The target is a VRR-NUC domain protein.

Target sequence: MIKPGYDLTGKPIPEKTIQDQIRSALSYTCYVFRANVGTFKQGNRFISTGLPKGFPDLFGFRKSDGKMFFIEVKNVKGRLSPEQIDFGKQMEKQKVLYGVARSVEDAFKIVGVRV

Starting minibinder sequence: MSLFFFFRRLSREERDAYRGGKRLFKRALREIVEIAKNPHFDARKALASFESMAEFFEKRRKKDGGPSGRLAQIFRVMAEAMRIEIRERRRARR

In silico complex, binder last:
Amino acid sequence: MIKPGYDLTGKPIPEKTIQDQIRSALSYTCYVFRANVGTFKQGNRFISTGLPKGFPDLFGFRKSDGKMFFIEVKNVKGRLSPEQIDFGKQMEKQKVLYGVARSVEDAFKIVGVRV
Amino acid sequence: MSLFFFFRRLSREERDAYRGGKRLFKRALREIVEIAKNPHFDARKALASFESMAEFFEKRRKKDGGPSGRLAQIFRVMAEAMRIEIRERRRARR
């Protein structure tokens, strides 16, 4: 039996893989965008995305009604940073959908779409 | 509603925010305008989301600086798109 969040070799499924799975699974009912929060290296330079720290990994809209959602993605081992925790607490007070997803199933529950 | 007519209705500050926005949020605006063409699309629900997010990011401006200020303006642009859609649907019903 395969443990949830682990691959066939017993290693944690990478967060990026879970992000890609969620984007694919939501694509029929939502527009989903990857935010690429933070700074990344391009050659000898660091490129800032211009998004505030703690901004979630994914966001989008349900096609049916335009309800906005934000999803912070973690693999089985992943922990929320202090900035992510703070952002999430404040997002839960807003008129949007927000949650932390470790699987496609979690993402469906957050967005309120059926499998 | 076309992006051309929508863009003309923006204030100068809103146009500046749109032009200075990340490609990601420009894409998001294009997609929400396309979704809004669906007559079953709930423009009032979308408006509520965008107003909430604009207010949220405006409050965070002092903490996060420029990035949050730009996001606030981007969400104001998205909210204005929904207000226009709501008004146009009311006119079309007469």
């Amino acid at each position: 039996m395969i443990k949830p969040g682990y691959d066939l070799t017993g290693k944690p499924i990478p967060e990026k893989t879970i992000q890609d799975q969620i984007r694919s699974a939501l694509s029929y009912t939502c527009y989903v965008f990857r935010a690429n929060v933070g700074t990344f290296k391009q050659g000898n330079r660091f490129i800032s995305t211009g998004l505030p720290k703690g901004f979630p990994d994914l966001f989008g809209f349900r096609k049916s009604d335009g309800k906005m959602f934000f999803i912070e993605v973690k693999n089985v081992k992943g922990r929320l940073s202090p900035e992510q925790i703070d952002f999430g607490k404040q997002m839960e007070k807003q008129k949007v959908l927000y949650g932390v997803a470790r699987s496609v199933e979690d993402a469906f529950k957050i967005v309120g779409v059926r499998v | 509603m076309s992006l051309f007519f929508f863009f003309r209705r923006l204030s100068r500050e809103e146009r500046d925010a749109y032009r200075g926005g990340k490609r990601l949020f420009k894409r998001a605006l294009r997609e929400i305008v396309e979704i809004a063409k669906n007559p079953h699309f709930d423009a009032r629900k979308a408006l509520a989301s965008f107003e909430s997010m604009a207010e949220f990011f405006e409050k965070r401006r002092k903490k996060d600086g420029g990035p949050s200020g730009r996001l606030a303006q981007i969400f104001r642009v998205m909210a204005e798109a929904m207000r226009i859609e709501i008004r146009e649907r009311r006119r079309a019903r007469r």

All structures and binding effects described here are computed predictions, not experimental findings.

The first step, F75Y, is likely a setback. Binder Phe75, in helix 5, rests against target Met68, as does the tyrosine, but contacts elsewhere with target Phe55, Phe61 and Lys95 disappear. The added hydroxyl may suit this nonpolar site poorly. The starting sequence remains the working design.

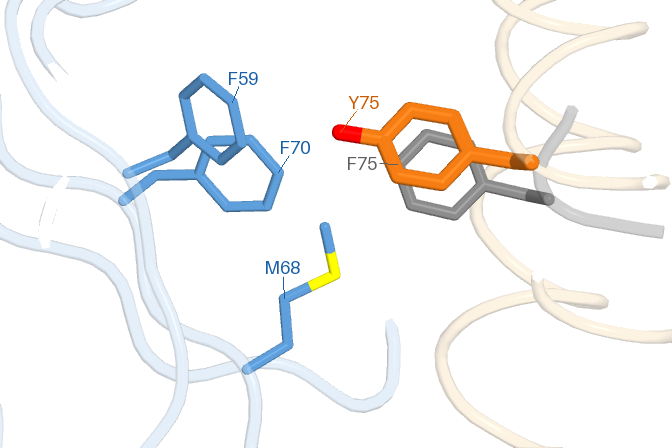
F75Y beside target Phe59, Met68 and Phe70, with the old side chain gray, the new one orange and target residues blue. Each close-up shows one of several predicted models, with close polar atoms joined by dashes; some don't hold up in repeat predictions, and the text doesn't count them.

On a first reading, D42N seems binding-neutral in the model. This loop position only grazes target Asp65, with or without its charge. Binder Lys45 loses both its salt bridge to Asp65 and its like-charge proximity to target Arg62, effects that may offset each other. The substitution is set aside.

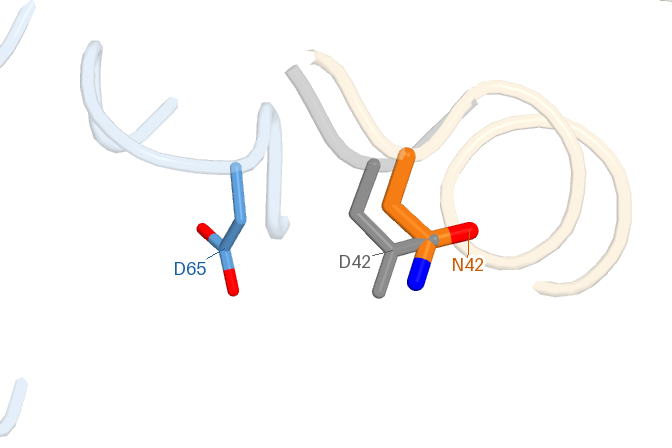
D42N beside target Asp65.

R12P can be thought of as neutral for predicted binding. Neither arginine nor proline at this helix 2 position makes lasting contact with the target, and the working design is unchanged.

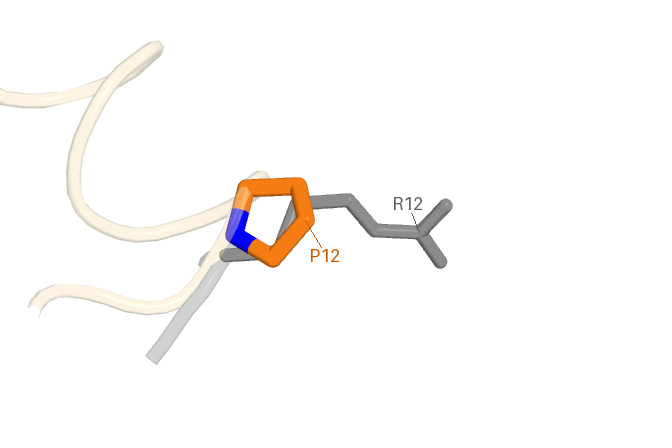
R12P, with the old binder laid onto the new pose and no target residue near enough to draw.

F25L/D42E/R70W is likely a step backward and is dropped. Binder Phe25, in a loop, lies against target Leu51, Phe55 and Phe59, whereas leucine holds no steady contact. Binder Glu42 brings its negative charge up to target Asp65, and position 70 still only brushes target Gly50. Lost packing and repulsion are both plausible causes.

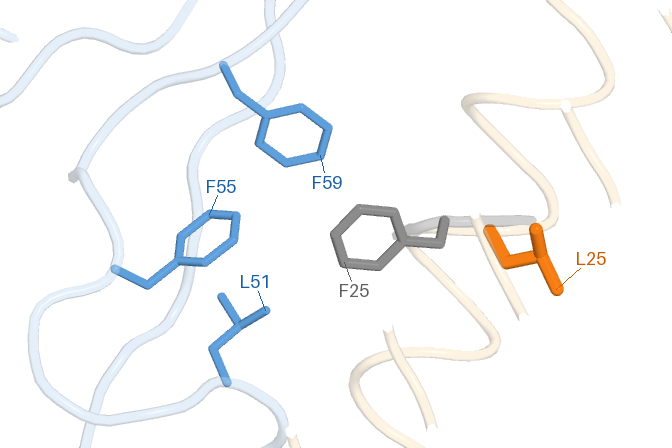
F25L beside target Leu51, Phe55 and Phe59.

At first inspection, K45Y/S52E/M53I seems to hurt predicted binding severely, and it is rejected. All three lie in helix 4. Binder Tyr45 trades the salt bridge with target Asp65 for a hydrogen bond to Lys67, and binder Glu52 loses the serine's hydrogen bond to target Gln94. Isoleucine at 53 gains target Met68 but no longer reaches Met91 or Gln94. Their separate effects are unresolved.

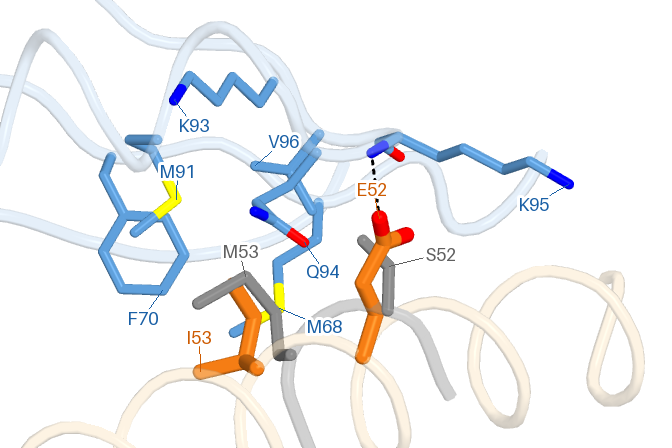
M53I and S52E near target Met68, Phe70, Met91, Gln94, Lys95 and Val96.

F50L may be regarded as an upgrade to predicted binding, and it enters the working design. Leucine in helix 4 meets the same target residues as phenylalanine, Phe61 and Met68. Elsewhere, binder Leu24 shifts from target Phe33, Ala35 and Phe59 to Thr49 and Leu51, gaining a backbone hydrogen bond with target Asn36. A smaller hydrophobic side chain may let the binder settle more comfortably against the target's strands.

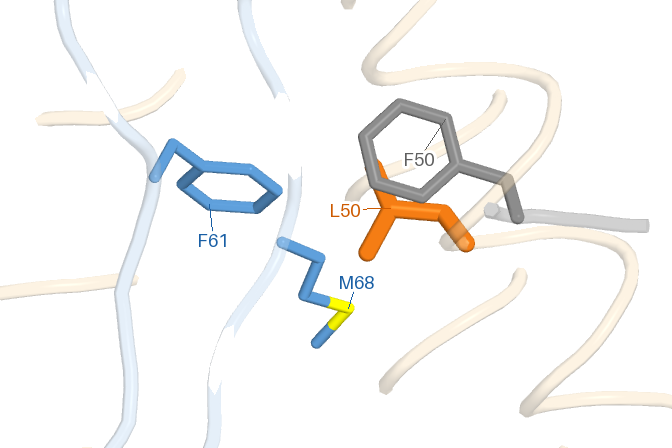
F50L beside target Phe61 and Met68.

A28V/F41L/M78I is likely a major setback and is discarded. Valine at 28, in helix 3, keeps the contacts with target Phe33 and Phe59. Leucine at loop position 41, however, loses the aromatic partners Tyr31 and Phe61 on the target, and isoleucine at 78 loses target Phe59. Binder Leu24 also gives up its backbone hydrogen bond. Thinner packing across the strands could explain the decline.

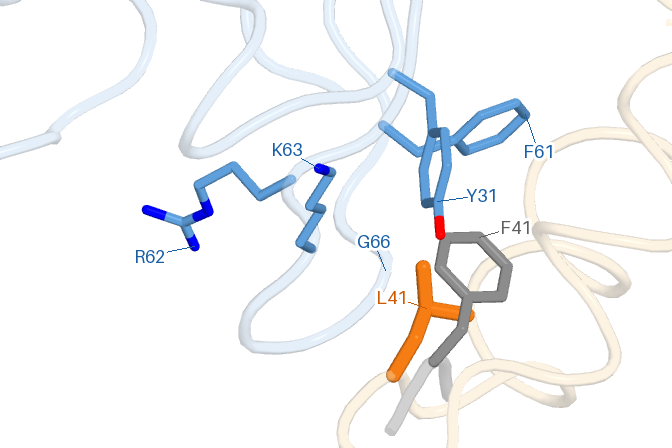
F41L near target Tyr31, Phe61, Lys63 and Gly66.

On a brief assessment, F25M seems neutral for modelled binding and is not adopted. Methionine keeps target Phe59 but releases Ala35, Leu51 and Phe55, while binder Met53 gains target Met68. The ring at 25 thus appears dispensable, perhaps provided that some nonpolar contact survives.

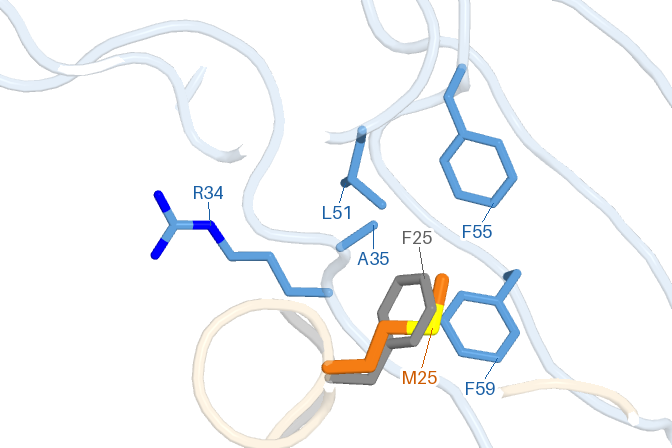
F25M near target Ala35, Leu51, Phe55 and Phe59.

K22L/D42N/K45T can be viewed as an upgrade to predicted binding, and all three substitutions are carried forward. Position 22 has no steady target contact, and binder Asn42 stays against target Asp65 without the aspartate's like charge. Threonine at 45 replaces the salt bridge to Asp65 with a hydrogen bond to its backbone and lies along target Asp65, Gly66 and Lys67. Binder Ser52 also regains its bond to the backbone of target Lys95. Short, neutral polar side chains may fit this target loop well, although D42N alone made little difference earlier and no single substitution can be credited.

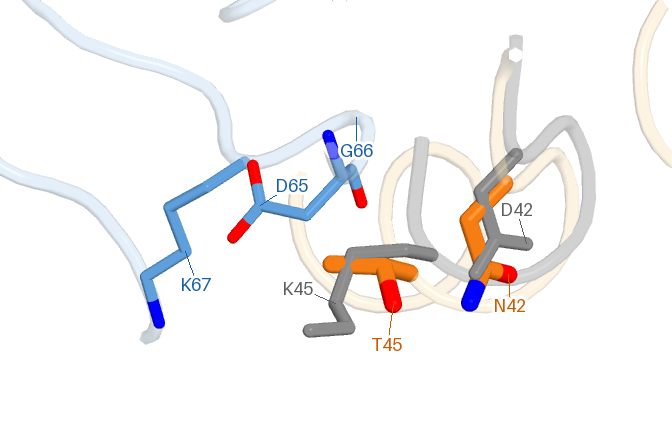
K45T and D42N beside target Asp65, Gly66 and Lys67.

L24P/H40D/A48E is likely a wash and is not retained. Proline at 24 adds target Ala35 and Thr49, while binder Phe25 loses Ala35. The new carboxylates at 40 and 48 only skim target Lys63 and Lys95, respectively, forming no salt bridges.

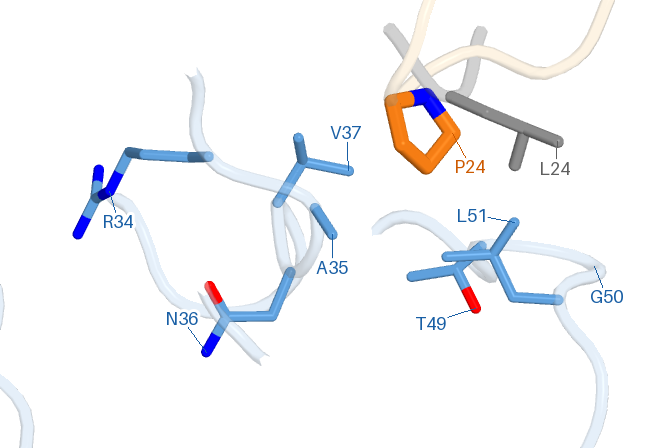
L24P near target Ala35, Thr49 and Leu51.

At first sight, E14D/L29F/F57M seems to leave predicted binding unchanged, so the working design stands. Positions 14 and 29 make no lasting target contact. Methionine at 57, in helix 4, keeps target Phe87 but loses Pro52 and Phe55. New contacts from binder Phe56 and Arg60 to target Phe87 may compensate.

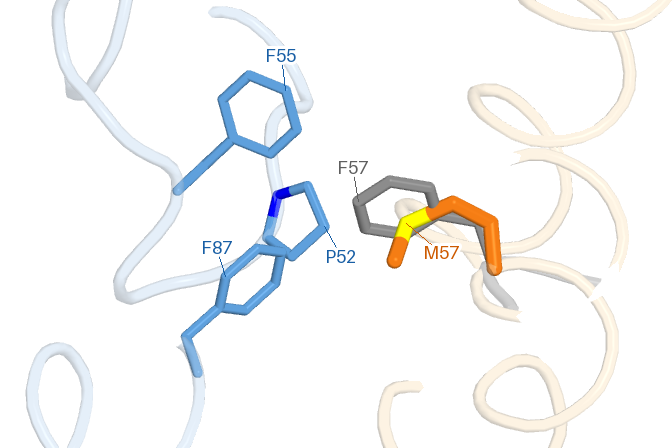
F57M beside target Pro52, Phe55 and Phe87.

A28V/I35Y/S49D can be thought of as a downgrade to predicted binding and is dropped. Positions 28 and 35 keep their partners. Aspartate at 49 gains a salt bridge with target Lys67 and hydrogen-bonds to the backbone of target Met68 instead of Lys95. Binder Phe25 meanwhile loses target Ala35 and Phe55. These mixed changes do not clearly explain the result.

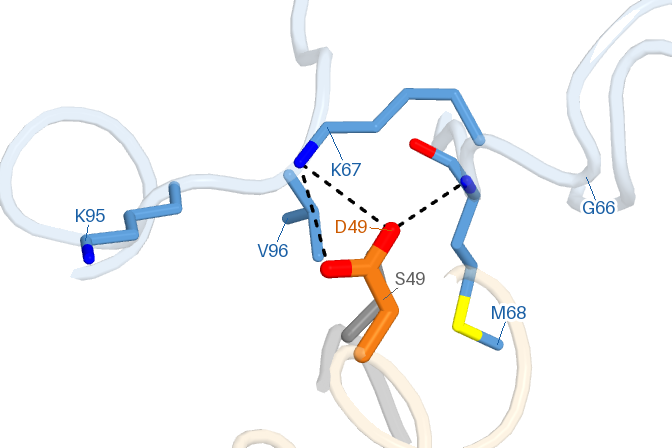
S49D near target Lys67, Met68, Lys95 and Val96.

N42G/A48E/A81V is likely of little consequence and is not kept. Glycine at 42 only grazes target Asp65, and binder Thr45 also loses its packing there. Position 48 remains marginal to target Lys95, and 81 has no steady contact. Close packing against Asp65 therefore appears unnecessary.

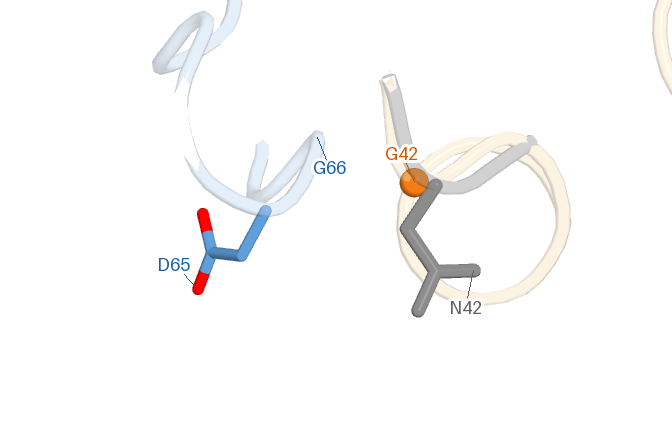
N42G beside target Asp65 and Gly66.

On a first reading, R23N/F41L/L50E seems to hurt predicted binding greatly, and it is rejected. The variant cannot be placed reliably on the target, so its contacts are unknown. Binder Arg23 was peripheral, but Phe41 and Leu50 both covered target Phe61. Removing a ring and introducing a charge at this hydrophobic patch plausibly disrupts the interface.

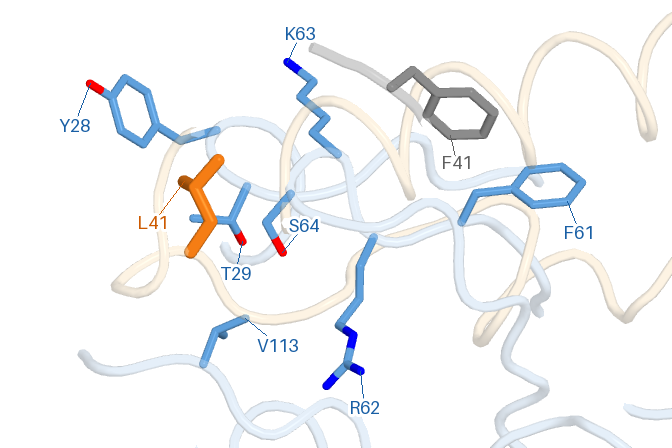
F41L, with the variant laid onto the earlier design's pose, near target Phe61, Arg62 and Lys63.

I35V/M53Y/F56H may be regarded as a large downgrade to predicted binding and is discarded. Valine at 35 loses target Phe33, and tyrosine at 53 exchanges target Gln94 for Met68. Histidine at 56 hydrogen-bonds to Gln94 but abandons Gln90 and Met91 on the target helix. The new polar bond may be poor compensation for the lost packing.

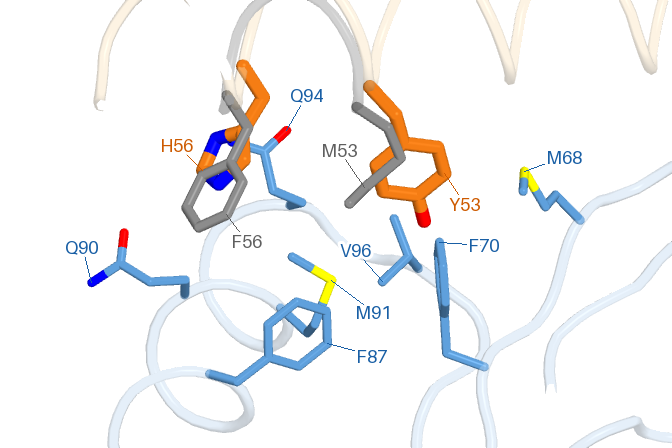
M53Y and F56H near target Met68, Phe70, Gln90, Met91 and Gln94.

L50F is likely a severe setback, so leucine stays. The restored phenylalanine still touches target Phe61 and Met68, but binder Leu24 and Phe25 both lose target Leu51, while contacts appear at target Tyr31, Lys63 and Asp65. This isolated reversal supports the inference that extra bulk at 50 alters how the whole binder sits.

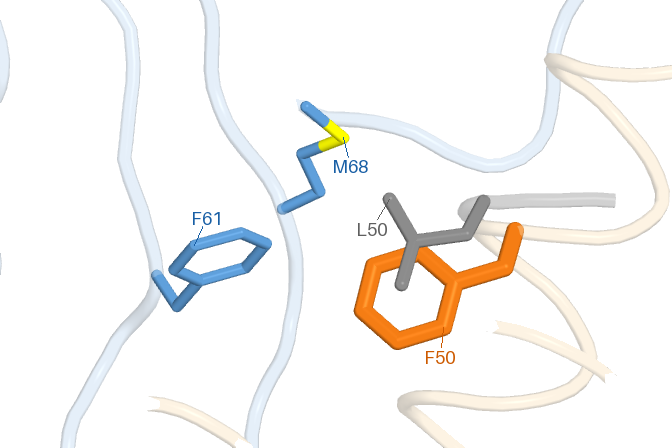
L50F beside target Phe61 and Met68.

At first inspection, M53V/F57N/R60K seems binding-neutral in the model and is not adopted. Valine at 53 retains only target Phe70, asparagine at 57 merely brushes target Pro52, and position 60 remains peripheral. The contacts do not explain why so much helix 4 packing can be lost at so little cost.

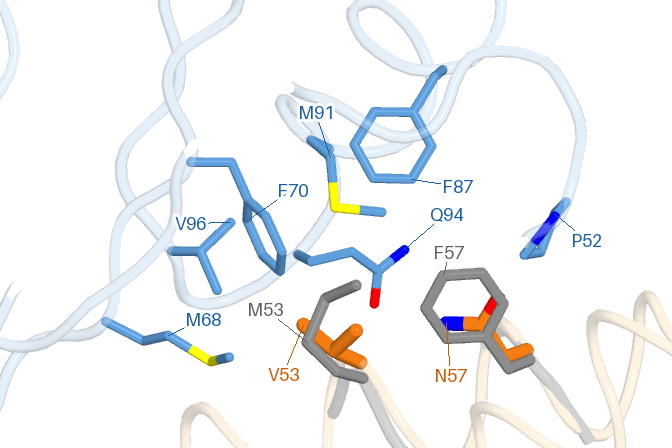
M53V and F57N near target Pro52, Phe70, Phe87 and Met91.

L24P alone can be viewed as neutral for predicted binding, leaving the working design unchanged. Proline in helix 2 keeps target Leu51 and gains Ala35 as binder Phe25 loses it, so the contact effectively passes between neighbours.

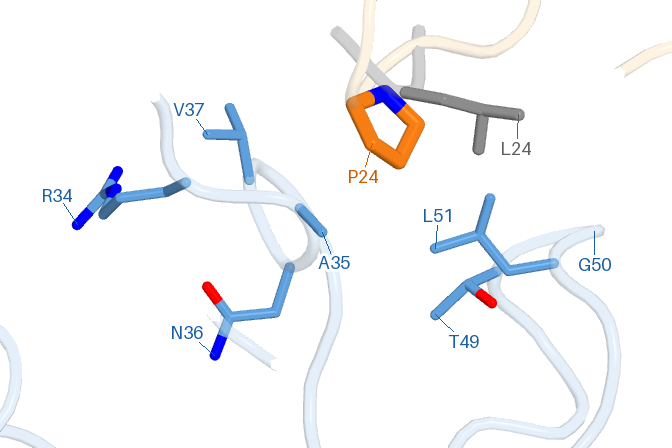
L24P near target Ala35, Asn36 and Leu51.

L24Y/A28V/L71R is likely a setback and is not retained. Tyrosine at 24 leaves target Leu51 and bonds to the backbone of Arg34, while valine at 28 loses target Phe59. Arginine at 71, in helix 5, bonds to the backbone of target Lys53 but releases Leu51 and Pro52. Binder Phe25 also sheds most of its packing. Again, new hydrogen bonds may fail to repay lost hydrophobic contact.

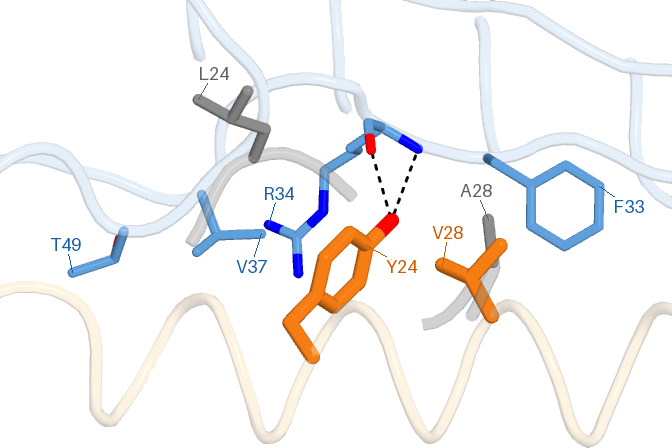
L24Y and A28V, with the old binder laid onto the new pose, near target Phe33, Arg34, Val37 and Thr49.

The best design overall carries K22L/D42N/K45T/F50L and is predicted to bind far better than the starting sequence, with a confidently modelled interface.

Final sequence: MSLFFFFRRLSREERDAYRGGLRLFKRALREIVEIAKNPHFNARTALASLESMAEFFEKRRKKDGGPSGRLAQIFRVMAEAMRIEIRERRRARR

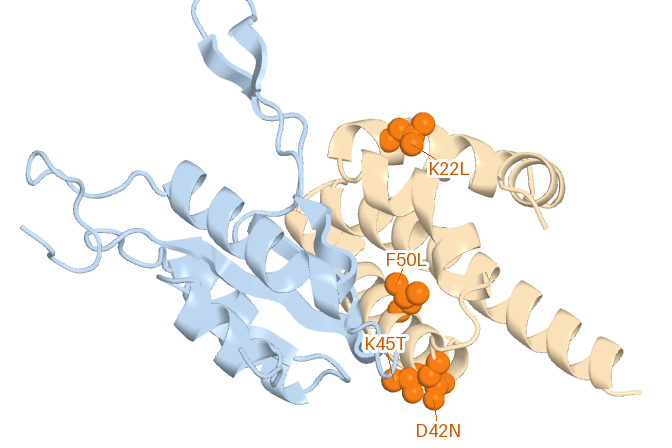
The final complex, with the target pale blue, the binder pale orange and side chains that differ from the start as orange spheres.

The predictions favor a binder that covers the target's hydrophobic strands with nonpolar side chains of suitable size. The clearest preferences are leucine over phenylalanine at binder position 50, against target Phe61 and Met68, and phenylalanine over tyrosine at 75. Binder Ala28, Ile35, Phe41, Phe56 and Leu71 supply surrounding packing and appear worth keeping, although they were replaced only in combinations. At the edges, the favored design uses small, neutral polar residues, with Thr45, Ser49 and Ser52 bonding to the target backbone at Asp65 and Lys95. Binder positions 24, 25, 42, 53 and 57 tolerate some variation. The predictions argue against bulk or, less certainly, charge at 50, against glutamate beside target Asp65, and against trading hydrophobic coverage for new polar bonds.